Interviewer: The target is minus agglutinin from Archangiaceae, and the sequence shown may be only one domain of it.
Target: MVDPNAQKQEESEAKPESSGSNRGPPAPLTLERRRPECEPRPVSHLGGDALHDWCADTFPPNYYPGKDVLVDGKRFDALQVGAPVLWEIKTDRFDTYTPFLRNRVISDQVEELRREREIAVACGYGFVVGVSSAAHRTVLLNEEPLLEIVLTGC
The binder is a 68-residue minibinder.
Starting binder: QERGAAAEAYAKTSPEAREGYEAFYERLKSKGPDSLREIISNFERFLEEAPDHPALQAHRELAREVLQ

Predicted starting complex, target first:
Amino acid sequence: MVDPNAQKQEESEAKPESSGSNRGPPAPLTLERRRPECEPRPVSHLGGDALHDWCADTFPPNYYPGKDVLVDGKRFDALQVGAPVLWEIKTDRFDTYTPFLRNRVISDQVEELRREREIAVACGYGFVVGVSSAAHRTVLLNEEPLLEIVLTGC
Amino acid sequence: QERGAAAEAYAKTSPEAREGYEAFYERLKSKGPDSLREIISNFERFLEEAPDHPALQAHRELAREVLQ
Repeated sequence: MVDPNAQKQEESEAKPESSGSNRGPPAPLTLERRRPECEPRPVSHLGGDALHDWCADTFPPNYYPGKDVLVDGKRFDALQVGAPVLWEIKTDRFDTYTPFLRNRVISDQVEELRREREIAVACGYGFVVGVSSAAHRTVLLNEEPLLEIVLTGC
Repeated sequence: QERGAAAEAYAKTSPEAREGYEAFYERLKSKGPDSLREIISNFERFLEEAPDHPALQAHRELAREVLQ
């Protein structure tokens, strides 16, 4: 009988509370079922890049400061405060790269970003990529026009 | 280094935050005016969603300072 299962009434249930500041985490965008794998799980930043981590925490800004967010086994750099949007922050100085390096970097990044976007969207989140330079945004959008990319200056 | 109060307050949350804040400021100095104006515009849009967020205020403050 338990038909009113899992998919369901997600939004009327309690939203997770966290050490974030403003409100509980935003609900996923999807009207579909919410799988347990889609629940956002904060995990510590990997470290090693203070600029990247600072920008991930302060630009969206991050609902879980100091933390990446696992969704369906994939690590995202931040969950946006006030909206169900997952973020990937790129701090590449892409505008200083040689053409050879640009091609190598873009090939790897586009493959990864497509997978991340698919996971985010399937779980009901928006997906936004932050990049440091307009050159980086231009090349990524030429390869994958479905990406939403914001210039951060990071 | 003294920047605006909001940026300084956020940078005090950890040594890593301080280093990131300093690195971001140096990155902004390398941007041209058109990029800085777009970056400021983005912070203003995000501040519509989170108007009291001190980090967003700090980002905008830093970018405006560099643009001048």
Where does the binder sit?

Designer: Its helices cover a target helix bearing A50, L51, W54 and T58, the loop from F59 to P61, the strand residues V150 and L151, and the stretch from T152 to C154. The structures, gains, losses and ties we discuss are all computed estimates, not measurements.

Interviewer: Begin with Y21→W, in the binder's helix 2.

Designer: Predicted affinity is far lower, so the baseline stays. In the baseline, Y21 lies against the target's W54. The model doesn't place the variant reliably, so its new contacts are unknown. Tryptophan is also aromatic but larger, and its extra bulk may not fit here.

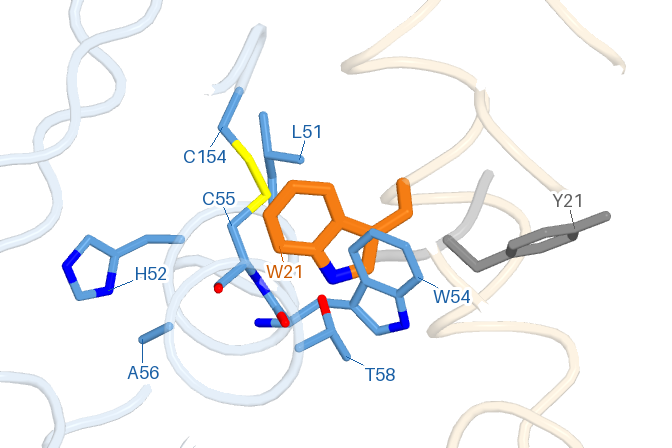
Y21→W, laid onto the earlier pose, near the target's L51, W54 and T58, with the old side chain gray, the new one orange and the target blue. These views use one predicted model apiece and draw its polar contacts as dashes; the text follows the consensus of the predictions, so the two can differ.

Interviewer: What about Y10→F, in helix 1? That only removes a hydroxyl.

Designer: This swap is computed to be strongly unfavorable, and the baseline is kept. Y10 rests on the target's W54 and T58, and phenylalanine could in principle do much the same. No hydrogen bond from the hydroxyl appears in the baseline, and the variant has no dependable modelled position, so the contacts don't explain the size of the drop.

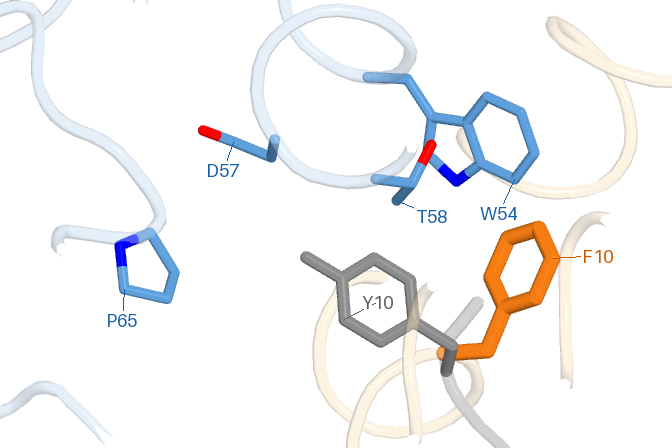
Y10→F, laid onto the earlier pose, beside the target's W54, D57, T58 and P65.

Interviewer: Next, N42→P, in the middle of helix 3.

Designer: Far lower predicted affinity, and no change to the baseline. N42's side chain hydrogen-bonds to the backbone of the target's L151 and touches V150. Proline can't make that side-chain bond and tends to disrupt a helix, which probably accounts for the loss. The model offers no trustworthy arrangement for the variant.

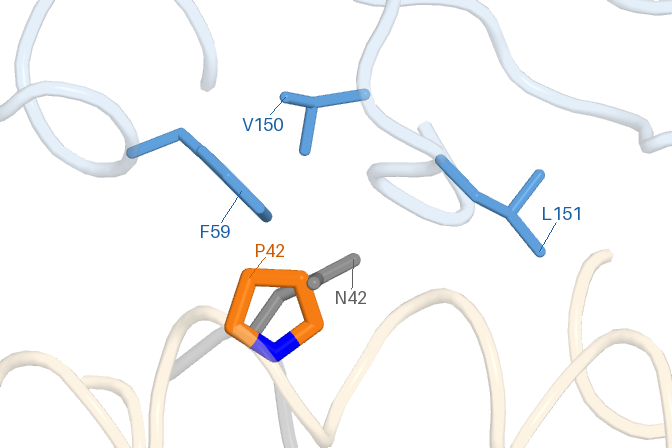
N42→P, laid onto the earlier pose, with the target's F59, V150 and L151.

Interviewer: Then H59→A, in helix 4.

Designer: Predicted affinity is lower, though not drastically, and the baseline holds. H59 packs against the target's W54 and T58 and hydrogen-bonds to T58. Alanine has neither the ring nor the polar group, so losing both is a likely cause, even though the variant's own pose is uncertain.

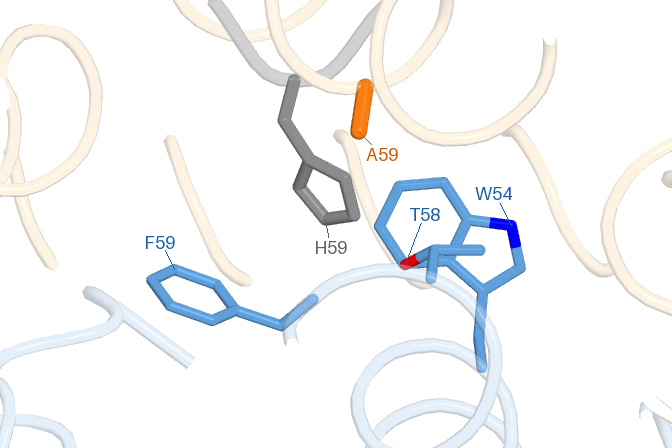
H59→A, laid onto the earlier pose, near the target's W54, T58 and F59.

Interviewer: Now a double variant, K31→Y/E38→H. One site is in a loop, the other in helix 3.

Designer: Together the swaps are computed to be highly unfavorable, and neither is carried forward. K31 hydrogen-bonds to the target's S132, through both its side chain and its backbone, and packs on G153. E38 forms a salt bridge with the target's R137 and touches L151. Both swaps remove a charged side chain, but this variant can't say which one matters, and its pose isn't reliable.

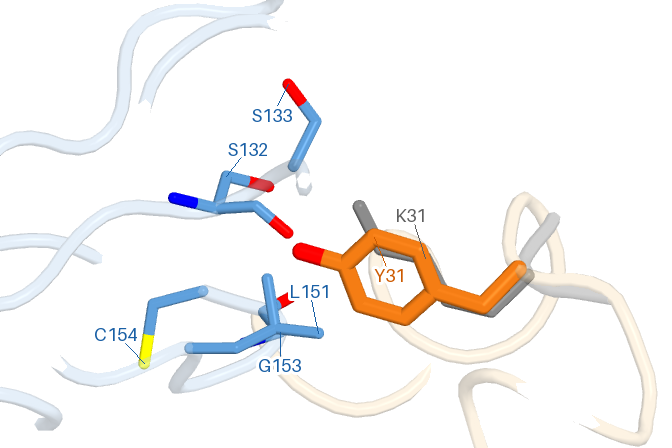
K31→Y, laid onto the earlier pose, near the target's S132, S133 and G153.

Interviewer: Back to position 42, with N42→I.

Designer: Predicted affinity is far lower again, and asparagine stays in the baseline. Isoleucine might suit the target's V150, but it can't replace the side-chain hydrogen bond to L151's backbone. That missing bond is a reasonable inference for the drop, as it is for proline. Where the variant would settle remains unclear.

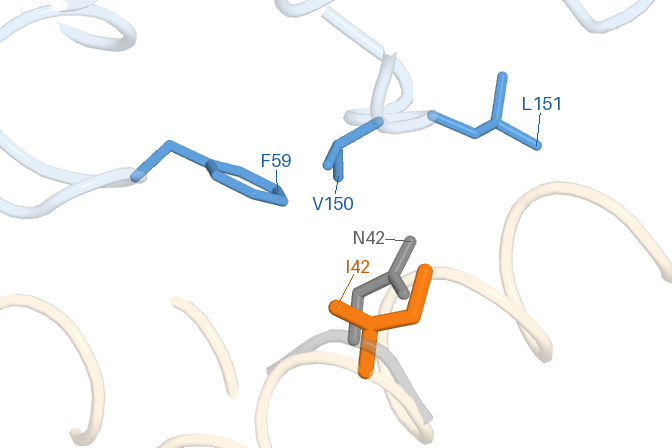
N42→I, laid onto the earlier pose, with the target's F59, V150 and L151.

Interviewer: R27→W, in helix 2?

Designer: It is computed to be very unfavorable, so R27 remains. This arginine hydrogen-bonds to the backbones of the target's T91 and C154 and to S132, and it packs on L51, R93 and C154. It does all this despite sitting near R93, which has the same charge. Tryptophan is large but can't supply that set of polar contacts, a probable reason for the fall. The model finds no firm pose for it.

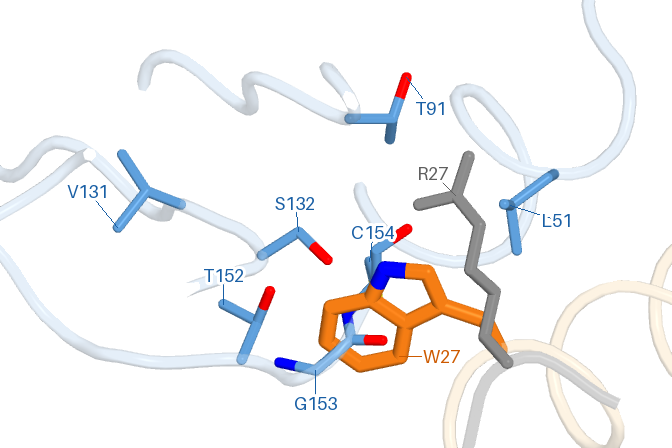
R27→W, laid onto the earlier pose, around the target's L51, T91, S132 and C154.

Interviewer: Another pair: H53→Y/A55→G, at the loop before helix 4 and in that helix.

Designer: Predicted affinity is far higher, and both swaps enter the baseline. H53 only touches the target's P61. Y53 packs on D57, P61 and N62, and its side chain hydrogen-bonds to the backbones of D57 and N62. A55 had rested on T58, while G55 has no steady contact. Tyrosine's larger, polar-tipped ring plausibly helps, but the swaps are never separated, so the credit stays shared.

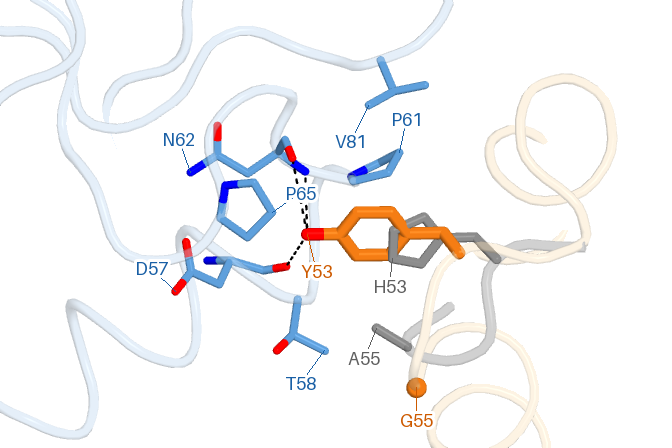
H53→Y/A55→G, with the target's D57, T58, P61 and N62.

Interviewer: From that new baseline, F43→V in helix 3.

Designer: This swap is computed to be favorable, and V43 is carried forward. Both the old and the new side chain pack on the target's F59. Elsewhere the changes are mixed: F24 gains contact with L51, while H59 no longer packs on W54 or T58. The contacts don't clearly explain why the smaller side chain scores better.

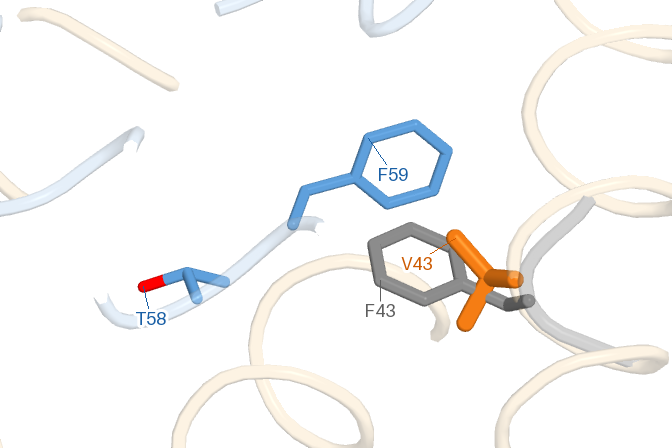
F43→V, beside the target's T58 and F59.

Interviewer: Now F46→I/G55→K, in helices 3 and 4.

Designer: Predicted affinity is lower, so F46 and G55 stay. F46 packs on the target's F59, P61, Q80 and W87; I46 keeps all of those but Q80. K55 gains packing on T58, where G55 has only a marginal contact. Losing an aromatic ring beside F59 and W87 may cost something, but with two swaps made together, that can't be pinned down.

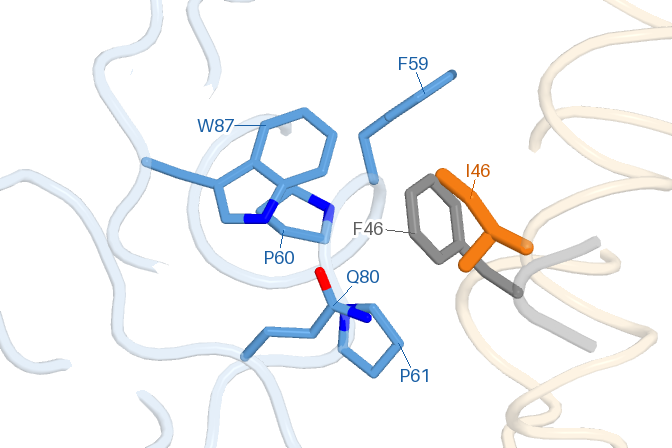
F46→I, near the target's F59, P60, P61, Q80 and W87.

Interviewer: Position 21 again, this time with Y21→M.

Designer: Far lower predicted affinity, and tyrosine is retained. In the current baseline Y21 makes only light contact with the target's W54. M21 packs on F59 instead, in a different overall pose, so the effect isn't purely local. Methionine is flexible and not aromatic, which may make it a poor stand-in.

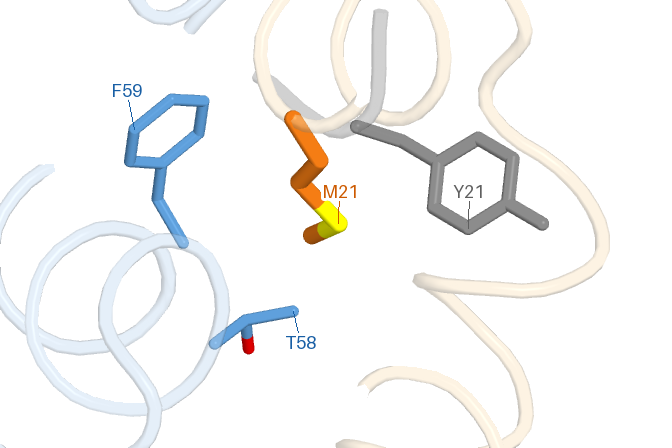
Y21→M, with the old binder laid onto the new pose, near the target's T58 and F59.

Interviewer: And L28→F, also in helix 2?

Designer: Computed to be strongly unfavorable; the baseline keeps L28. That leucine packs on the target's G153. Phenylalanine is bulkier, and there may be little room for it, but the model gives no dependable pose to confirm this.

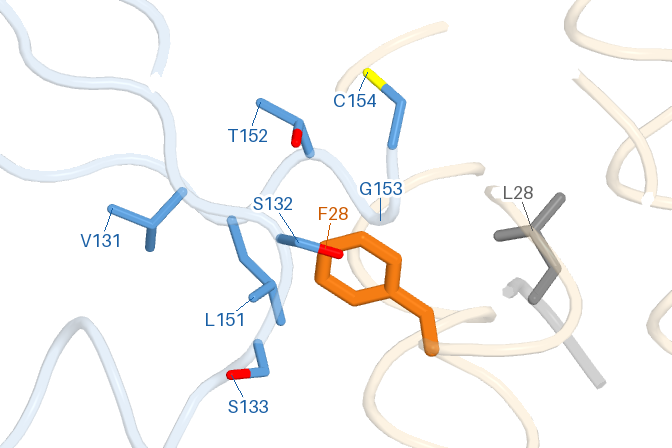
L28→F, laid onto the earlier pose, around the target's S132, L151, T152 and G153.

Interviewer: F24→Y adds a hydroxyl, again in helix 2.

Designer: Predicted affinity is essentially unchanged, and F24 stays in the baseline. F24 packs on the target's L51, W54, C55 and C154. Y24 keeps W54 and C154, gives up L51 and C55, and picks up G153. Both residues are aromatic, which probably lets one stand in for the other.

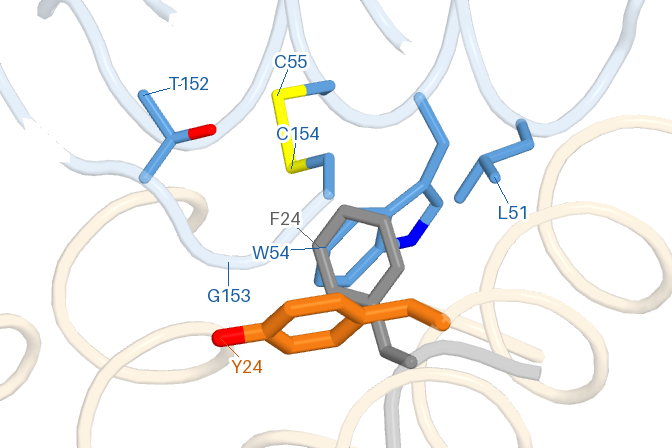
F24→Y, among the target's L51, W54, C55, G153 and C154.

Interviewer: A third swap at position 42: N42→Y.

Designer: The prediction is far lower affinity, and the baseline doesn't move. N42 now packs on the target's F59 and V150 as well as hydrogen-bonding to L151's backbone. Y42 turns up in a different pose, packing on P61, N62 and V81 and hydrogen-bonding to N62's backbone. It does form a polar contact, just not the one to L151, and that difference may be what counts.

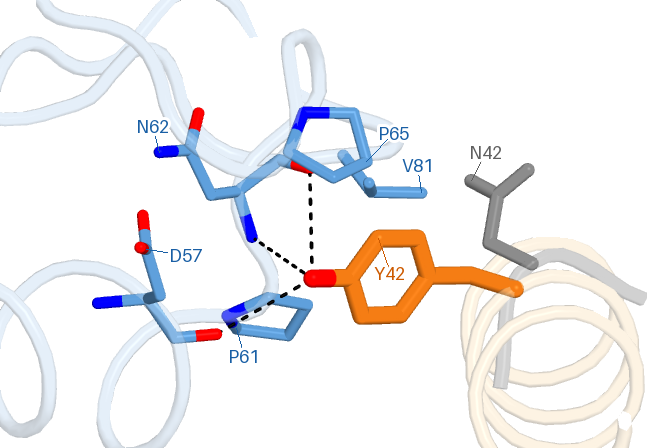
N42→Y, with the old binder laid onto the new pose, near the target's P61, N62 and V81.

Interviewer: E38→K reverses a charge in helix 3.

Designer: Predicted affinity is higher, and K38 joins the baseline. E38's salt bridge with the target's R137 disappears, while packing on L151 remains. Losing that charge pairing would normally look costly, so the local contacts don't explain the gain. Elsewhere, R27 adds a hydrogen bond to S132 and Y21 packs on W54 again, but L28 loses G153.

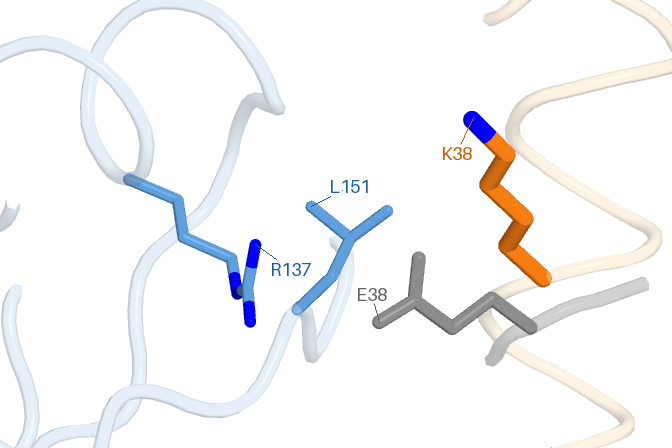
E38→K, beside the target's R137 and L151.

Interviewer: Return to position 59, with H59→Y.

Designer: It is computed to be far less favorable, so histidine stays. In this baseline H59 hydrogen-bonds to the target's T58 and to the backbone of T152, and packs on F59. Tyrosine is also polar but bulkier, so a poor fit is possible. The variant has no reliable pose to show it.

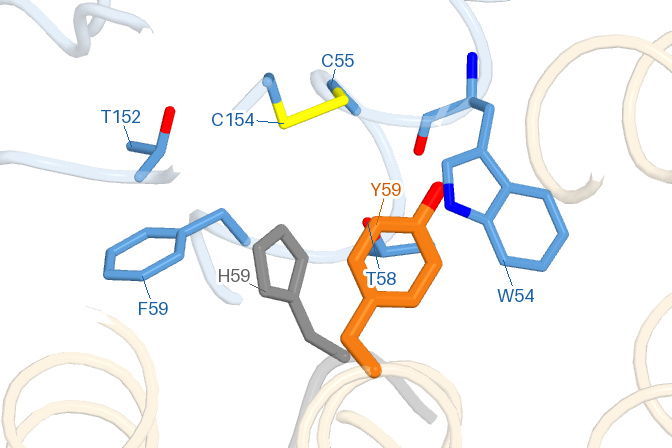
H59→Y, laid onto the earlier pose, near the target's T58, F59 and T152.

Interviewer: Another double: F24→P/F46→S, in helices 2 and 3.

Designer: Predicted affinity is far lower, and neither swap is kept. P24 still packs on the target's L51 and W54 but loses C55 and C154. F46 packs on F59, Q80, W87 and V150, whereas S46 has only faint contact with F59 and P61. Losing two aromatic side chains at once likely hurts, but their separate shares are unknown.

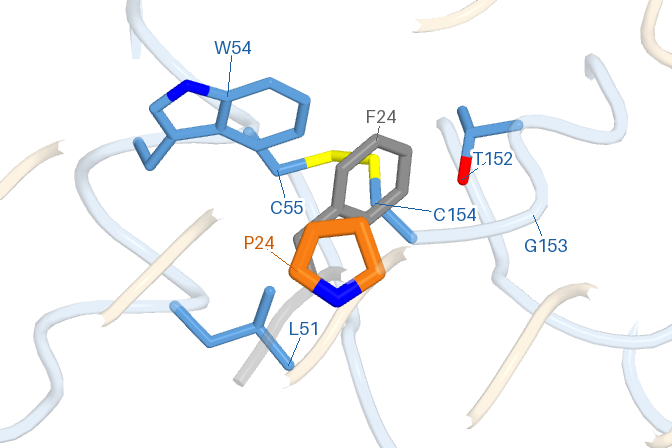
F24→P, with the target's L51, W54, C55 and C154.

Interviewer: And R27→Q, a polar replacement without the charge?

Designer: The swap is computed to be highly unfavorable, and R27 stays. Q27 packs on the target's F59 and V150 in a shifted pose, without arginine's hydrogen bonds to T91, C154 and S132. F24 also loses L51 and C55. Glutamine is shorter and uncharged, which probably leaves it unable to do arginine's job.

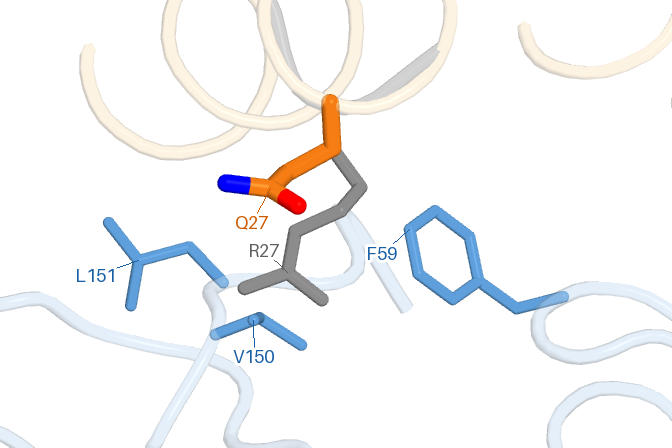
R27→Q, with the old binder laid onto the new pose, near the target's F59, V150 and L151.

Interviewer: So which design comes out best overall?

Designer: The one carrying H53→Y, A55→G, F43→V and E38→K. Its predicted affinity is far higher than the starting design's, and its modelled interface is confident. Whether it really binds is unknown.
Best design: QERGAAAEAYAKTSPEAREGYEAFYERLKSKGPDSLRKIISNVERFLEEAPDYPGLQAHRELAREVLQ

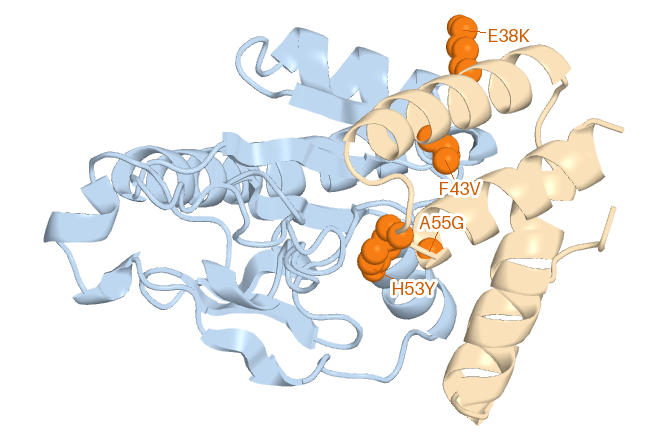
The whole final complex, with the target pale blue, the binder pale orange and the side chains that differ from the start shown as orange spheres.

Interviewer: What does this target want from a binder?

Designer: The predictions favor aromatic side chains over the target's W54 helix. Tyrosine is preferred at positions 10 and 21, where even close relatives such as phenylalanine and tryptophan fare far worse. Position 24 accepts phenylalanine or tyrosine about equally. F46 covers the target's F59 and W87, and an aromatic looks useful there, though both variants that remove it also change another site.

The polar anchors need specific side chains. Position 27 favors arginine, which reaches T91, S132 and C154; neither a large aromatic nor a neutral polar residue replaces it. Position 42 favors asparagine, bonded to L151's backbone, over proline, isoleucine or tyrosine. Position 59 favors histidine over alanine and, more strongly, over tyrosine. K31 has good contacts with S132, but it is only tested alongside E38→H, so its importance is unproven.

Size matters too. Leucine is preferred to phenylalanine at position 28, and valine to phenylalanine at position 43. Tyrosine at position 53 gains contacts with D57 and N62, but its benefit can't be separated from glycine at position 55. Lysine is favored over glutamate at position 38, for reasons the contacts leave open.

What to avoid, then, is trading away R27, N42 or H59 for bulk or greasiness, or assuming that a similar-looking aromatic will do at positions 10 and 21.